Mutating a Nanobody Against a PemK-like Protein

The target was a PemK-like protein from Acidithiobacillus: MNIERMDPGDVVYGPFPAKVIKDATKMNHYCLVLSVDRDSGLFLAAIGTSNHIDSSPLPTELLVSRQEDIRKAKLKKPTRFDVSEMAWLSADVFVECGNIRFSQKLIYGFFKSCKAAGLLKEEEYD

The starting nanobody, numbered sequentially along its chain, was: QVQLQESGGGLVQAGGSLRLSCVASGRLSSDYIWVWFRQAPGKERKFVAAILGTMPFSAESVKGRFTISRDNAKNTVHLQMNSLKPEDTAVYYCHSDNLDSDEDYWGKGTQVTVSS

The predicted pose of the binder on its target:
Amino acid sequence: MNIERMDPGDVVYGPFPAKVIKDATKMNHYCLVLSVDRDSGLFLAAIGTSNHIDSSPLPTELLVSRQEDIRKAKLKKPTRFDVSEMAWLSADVFVECGNIRFSQKLIYGFFKSCKAAGLLKEEEYD
Amino acid sequence: QVQLQESGGGLVQAGGSLRLSCVASGRLSSDYIWVWFRQAPGKERKFVAAILGTMPFSAESVKGRFTISRDNAKNTVHLQMNSLKPEDTAVYYCHSDNLDSDEDYWGKGTQVTVSS
């Protein structure tokens, strides 16, 4: 997809390096866009998984599990986005799906997850 | 106590622009989210845009038209509103929230009216 059309809170689908999921056999994942660098054509992605969906999310995780939210985000099933597992990836190998910007609850959860993952570390200690 | 004060509202023709400001009376730490909400008469308050640190978010209905920005040195958040439509008519509220505690602040609101 074109990096110029990509924004934080987008849900996209494409290849994610399997660096933390020890036995990951699947190349493609739903990913949550955390940040966009238009000059480099890269975006910061958090990996999505549908595994262990019944478990409470960790502070660094955003859970999309309500049926209306799944539908609006254009996900196929309940998905857990792990903001602590992120990578800068090329937008050109990803497909646009949906976004989470329709829900104040999901937006606040997005920010809480980013804060818990340390993405805002320098700005947290004025 | 921190107080939030909005400014920059007013009457504008459709297609026009306005710039809202929200000033905090004291410094809020960088882990506070700043949010713009709006409320049309008889409607529920709706999310417009938010910023945490340098990470902005906008509602889909205003994406590409409204831009939120933050000036930490002045304890101020701005909402630049371009290509205004009559459906943008509302009272716009500034809100700031510490996501880890019960500490949050609301402004009194500023009226934006977009005539056709």

All structures and binding outcomes described here were computed by a predictive model rather than measured.

Against the starting design, the first incumbent, Leu28Pro was predicted to tie on binding. Neither leucine nor proline at this CDR1 position made a lasting contact with the target, and the mutation was not kept.

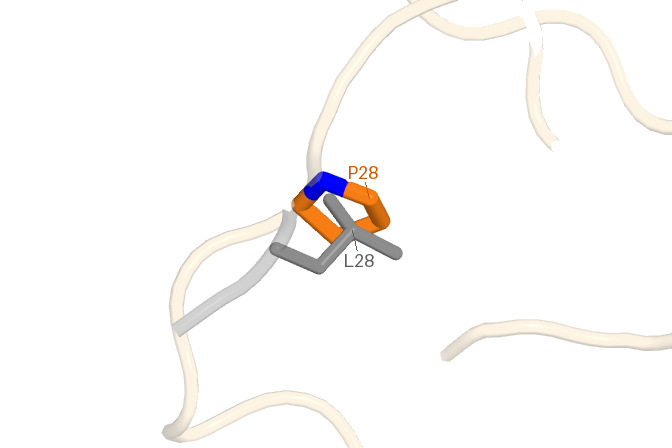
Leu28Pro, with no target residue near enough to draw; close-ups show old side chains in gray, new ones in orange and target residues in blue. The close-ups each come from a single predicted structure, whose polar contacts are dashed; the text follows the consensus of the predictions, so the two can differ.

The Arg27Lys/Phe57Tyr/His95Glu/Leu99Tyr variant was predicted to bind far less tightly than the incumbent and was discarded. In the incumbent, Phe57 of CDR2 lay against target Pro8, Ile107, Phe110 and Phe111, and Leu99 of CDR3 against target Tyr108, Phe111 and Lys112. Tyrosines may have suited these largely nonpolar sites poorly, but the variant could not be placed reliably, and no single mutation could be blamed.

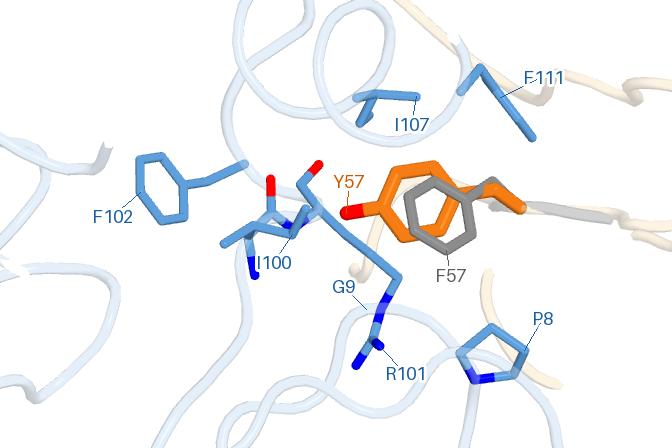
Phe57Tyr laid onto the earlier design's pose, with target Pro8, Arg101, Ile107 and Phe111.

Applied to the incumbent, Leu52Ser/Pro56Ala/Leu99Ile/Asp100Glu was computed to be about neutral for binding and was not adopted. In CDR2, Ser52 kept target Phe111 but lost Leu120. In CDR3, Ile99 shifted from the target's aromatic rings toward Lys115, with which Glu100 no longer made a salt bridge. A new hydrogen bond from binder His95 to target Tyr108 may have offset these losses.

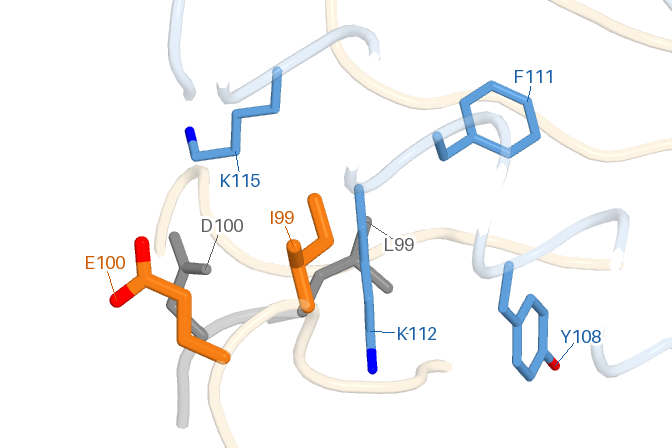
Leu99Ile/Asp100Glu beside target Tyr108, Phe111, Lys112 and Lys115.

The Ser30Thr/Asp31Glu form was expected to grip the target about as tightly, so the incumbent stayed. In CDR1, position 30 only grazed the target with either side chain. Glu31 still rested on target Lys115 but lacked the aspartate's salt bridge, suggesting that this ion pair was dispensable.

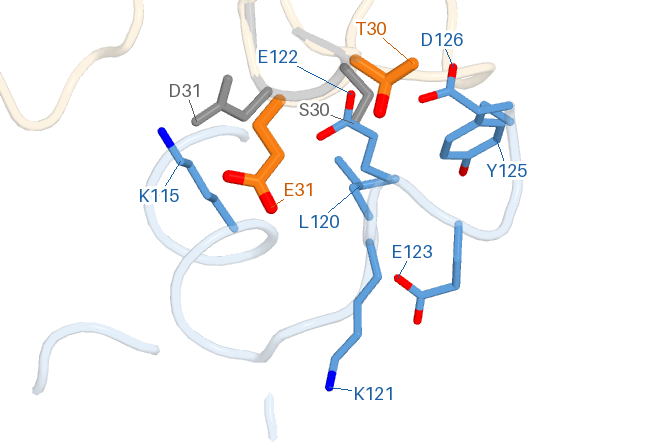
Ser30Thr/Asp31Glu near target Lys115, Lys121 and Glu122.

After Ile33Ala/Gly53Arg, the predicted affinity was higher, and this variant became the incumbent. Gly53 of CDR2 had made no persistent contact, whereas arginine reached along target Lys115 and Glu122 and hydrogen-bonded to the backbone of Leu120. The smaller Ala33 of CDR1 still touched target Phe111. The added reach plausibly outweighed placing a positive charge near Lys115, although the mutations were not tested separately.

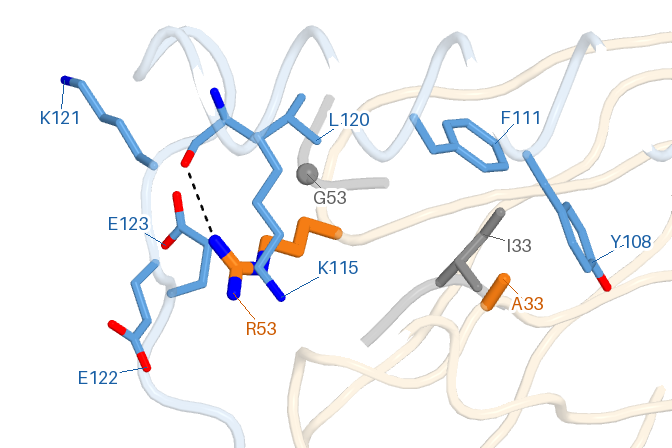
Ile33Ala/Gly53Arg with target Phe111, Lys115, Leu120 and Glu122.

Against the new incumbent, Arg27Leu/Leu28Tyr/Ala33Arg/Asp97Lys lost heavily on predicted binding and was dropped. It removed the side chains behind a salt bridge from binder Arg27 to target Asp126 and a hydrogen bond from binder Asp97 to target Tyr108. It also put a long, charged residue where alanine had met target Phe111. Any of these could have mattered, since no dependable model of the complex emerged.

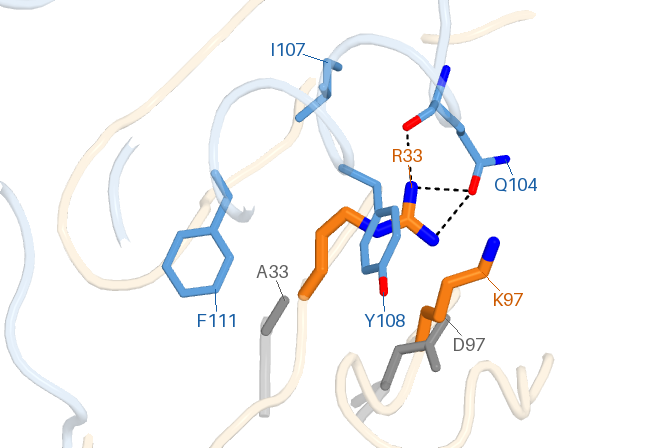
Ala33Arg/Asp97Lys with target Gln104, Ile107, Tyr108 and Phe111.

Applied to the incumbent, Arg27His/Val35Trp/Leu52Ile/Leu99Val was predicted to disfavor binding and was rejected. Trp35 of CDR1 gained contact with target Gln104 and Ile107 and a hydrogen bond to Tyr108. However, His27 let go of target Tyr125 and Asp126, Ile52 of target Leu120, and Val99 of target Lys112. Binder Phe37 and Ala50 also lost their contacts, perhaps displaced by the bulky tryptophan.

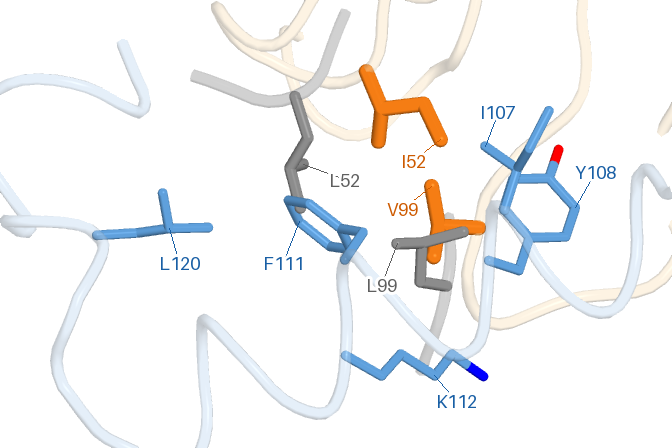
Leu52Ile/Leu99Val with target Tyr108, Phe111, Lys112 and Leu120.

The Arg27Tyr/Ser30Asn/Leu52Gln/Asp97Ser form was modelled as gripping far less tightly and was set aside. The salt bridge from binder position 27 to target Asp126 disappeared, as did hydrogen bonds from position 97 to target Tyr108 and from Arg53 to target Leu120. Gln52 held a polar amide against target Phe111 and Leu120, a possible further cost.

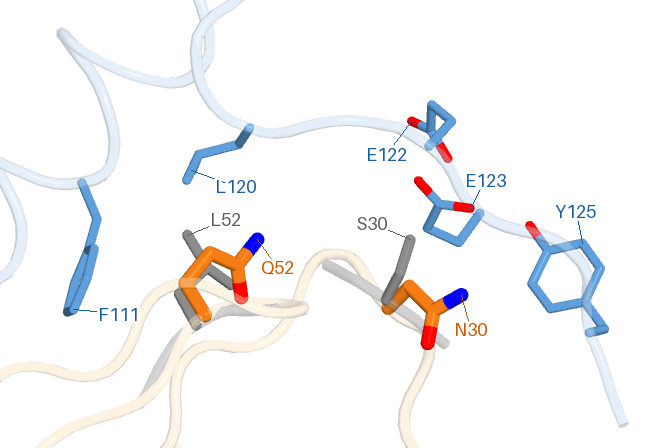
Ser30Asn/Leu52Gln with target Phe111, Leu120 and Tyr125.

After Asp97Glu alone, the computed affinity was lower, and the incumbent stood. Longer by a methylene group, this CDR3 side chain still lay against target Tyr108 but no longer hydrogen-bonded to it, and binder Arg53 lost contact with target Glu122. Because the charge was unchanged, geometry was the likelier cause in this setting.

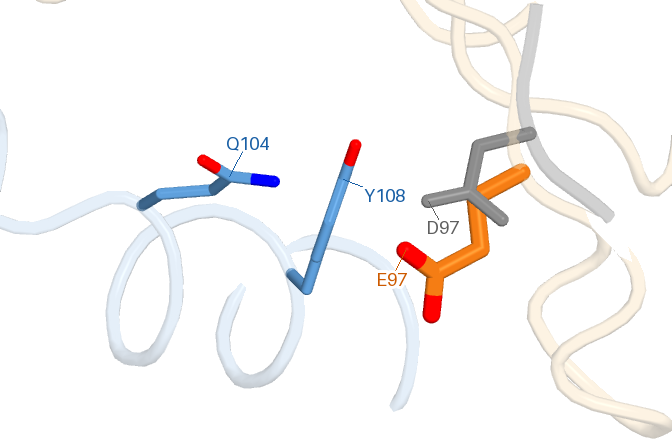
Asp97Glu beside target Gln104 and Tyr108.

Against the incumbent, Ser58Tyr was predicted to lose on binding and was not retained. The CDR2 serine had only brushed target Arg101, while the tyrosine hydrogen-bonded to it through its own backbone. Binder His95 gained a hydrogen bond to target Tyr108, and binder Met55 left target Cys114. These mixed changes did not clearly explain the loss.

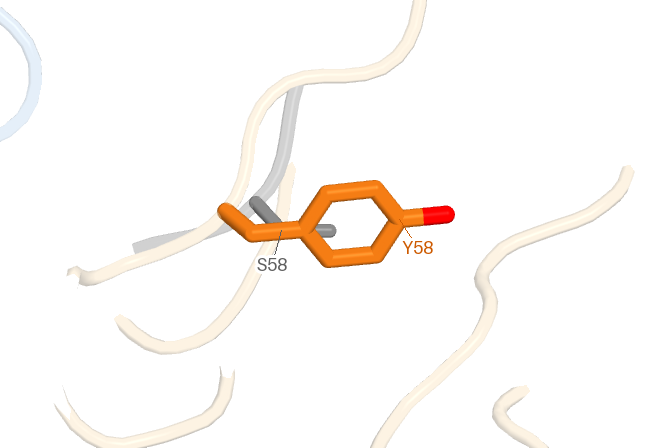
Ser58Tyr, with no target residue near enough to draw.

The Leu28Met/Arg53Leu variant was expected to bind far less tightly than the incumbent and was abandoned. Its position on the target was uncertain. Binder Leu28 had merely skimmed target Tyr125, so suspicion fell on position 53, where a leucine side chain could not hydrogen-bond to the backbone of target Leu120. The paired mutations left this unproven.

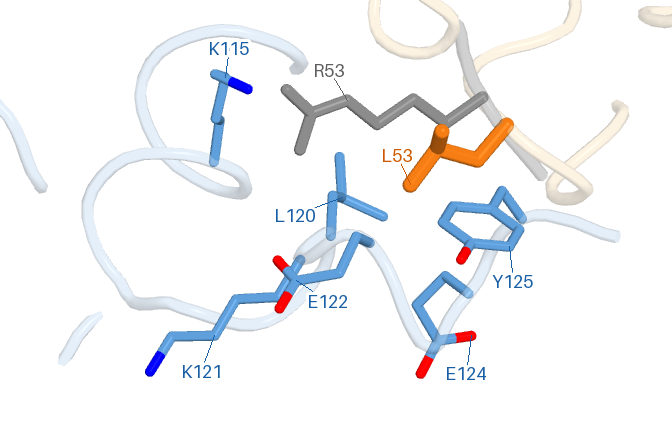
Arg53Leu with target Lys115, Leu120, Lys121 and Glu122.

Applied to the incumbent, Leu52Phe/Met55Leu/Phe57Leu/Asp97Glu strongly favored predicted binding, and all four mutations were carried forward. In CDR2, Phe52 added target Lys115 to its contacts with Phe111 and Leu120. Leu55 and Leu57 both settled against target Pro8, Phe110 and Phe111, keeping that patch under nonpolar cover. Glu97 traded the hydrogen bond to target Tyr108 for a salt bridge with Lys112. Since Asp97Glu alone had been unfavorable, the gain presumably depended on the CDR2 changes, separately or in combination with it.

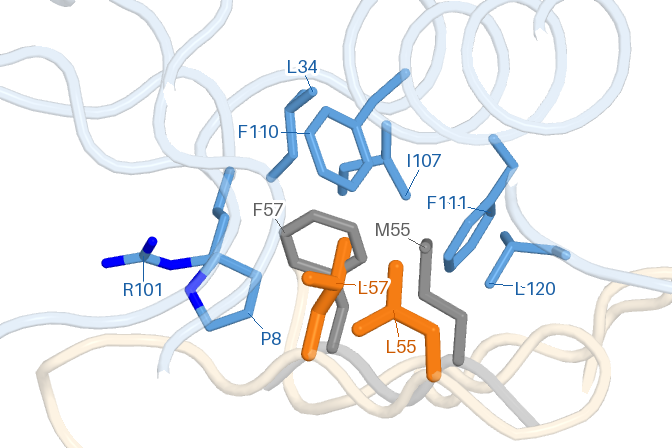
Met55Leu/Phe57Leu with target Pro8, Phe110, Phe111 and Leu120.

The Thr54Asp/Glu97Tyr/Leu99Ile/Asp102Gly form was predicted to grip about as tightly as this incumbent and did not replace it. Binder positions 97 and 102 both gave up salt bridges with target Lys112, but Tyr97 still met target Tyr108, and Ile99 still met target Phe111, Lys112 and Lys115. Position 54 of CDR2 stayed peripheral. Preserved packing apparently mattered more than these ion pairs.

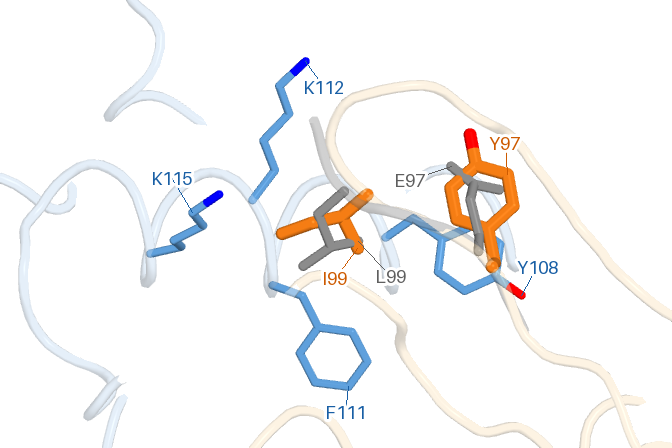
Glu97Tyr/Leu99Ile with target Tyr108, Phe111, Lys112 and Lys115.

After Ser58Tyr, now made beside the remodelled CDR2 residues, the predicted affinity was higher, and the variant became the incumbent. The backbone of position 58 hydrogen-bonded to target Arg101 both before and after. Binder His95 gained a backbone hydrogen bond to target Tyr108, while binder Leu99 left that ring and Asn72 lost a hydrogen bond to target Glu123. The contacts again offered no clear explanation, but the same mutation had acted oppositely in two backgrounds.

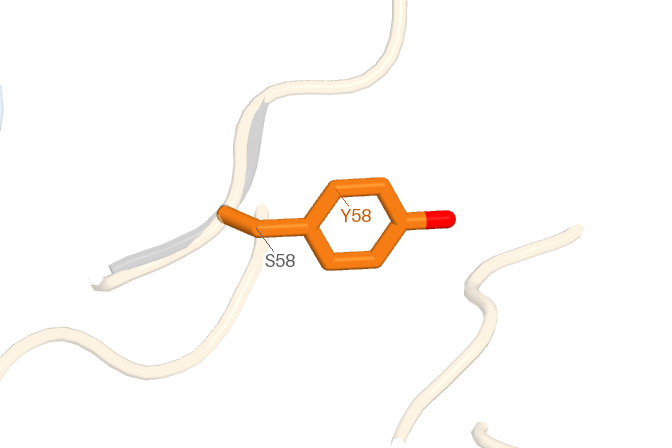
Ser58Tyr, with no target residue within drawing distance.

Against that incumbent, Ala33Pro/Leu55Tyr/Leu99Asp/Asp100Met lost by a wide margin on computed binding and was discarded. Pro33 kept the alanine's contacts. Tyr55 hydrogen-bonded to the backbone of target Lys121 but left Pro8, Phe110 and Phe111. In CDR3, Asp99 and Met100 made no sustained contact, forfeiting the leucine's packing and the salt bridge to target Lys115. Lost nonpolar contact in two loops was a plausible cause.

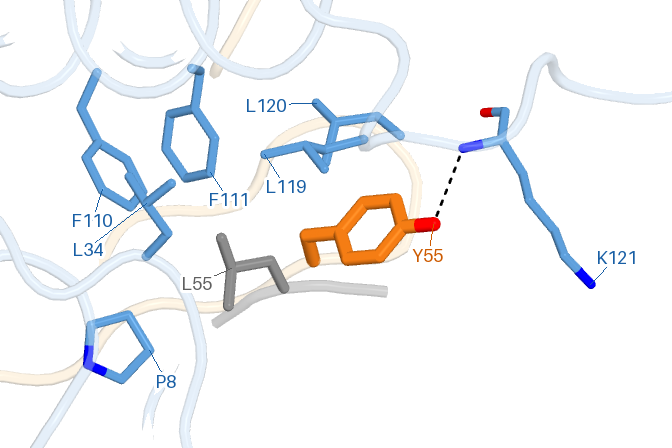
Leu55Tyr with target Pro8, Phe110, Phe111, Leu120 and Lys121.

The Leu57Gln variant was predicted to bind less tightly than the incumbent and was not kept. This CDR2 glutamine still touched target Arg101, Phe110 and Phe111 but lost Pro8. An amide moved from water onto such a surface without gaining a hydrogen bond probably pays a penalty that leucine avoids.

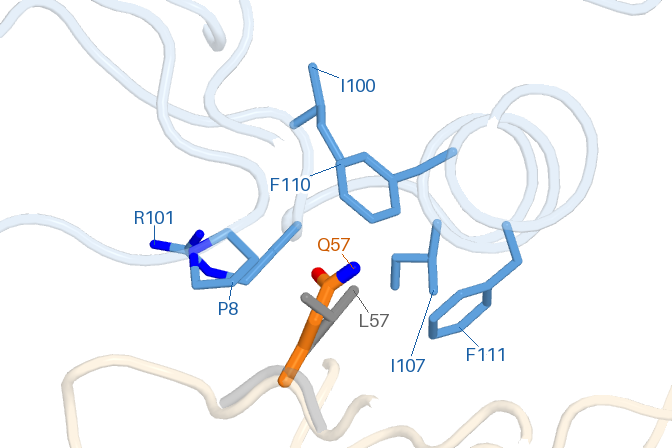
Leu57Gln with target Pro8, Arg101, Phe110 and Phe111.

The best design overall carried Ile33Ala/Leu52Phe/Gly53Arg/Met55Leu/Phe57Leu/Ser58Tyr/Asp97Glu. Its interface was modelled with confidence, and it was predicted to bind far better than the starting nanobody. Its sequence was: QVQLQESGGGLVQAGGSLRLSCVASGRLSSDYAWVWFRQAPGKERKFVAAIFRTLPLYAESVKGRFTISRDNAKNTVHLQMNSLKPEDTAVYYCHSENLDSDEDYWGKGTQVTVSS

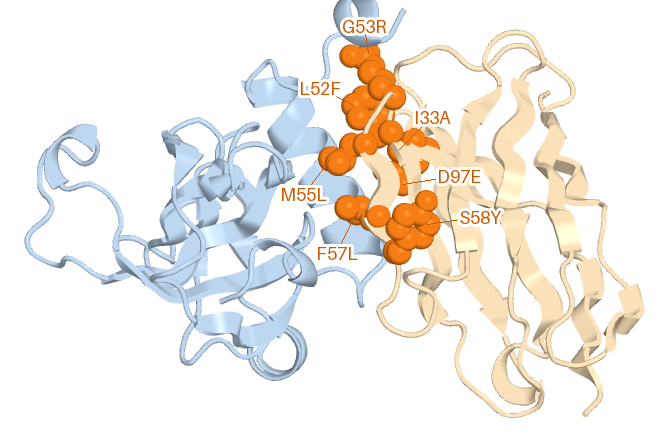
The final complex, with the target in pale blue, the binder in pale orange and side chains that differ from the start as orange spheres.

Taken together, the predictions favored nonpolar cover for the target surface formed by Pro8, Phe110, Phe111 and Leu120. The binder supplied it with an aromatic residue at 52, leucines at 55 and 57, a small residue at 33, and leucine or isoleucine at 99. Around that core, they favored arginine at 53, reaching the backbone of target Leu120, and a side chain at 97 that lay against target Tyr108. Tyrosine at binder position 58 helped only after the mutations at 52, 55, 57 and 97. Acidic binder residues at 31, 97, 100 and 102 complemented target Lys112 and Lys115, although each of these salt bridges was lost in some variant without evident cost.

The predictions disfavored glutamine at binder position 57 and, less certainly because the mutations came in groups, tyrosine at 55 or 57, charge at 33 or 99, and leucine in place of Arg53. A new hydrogen bond was no guarantee of better predicted binding when nonpolar contacts were lost along the way.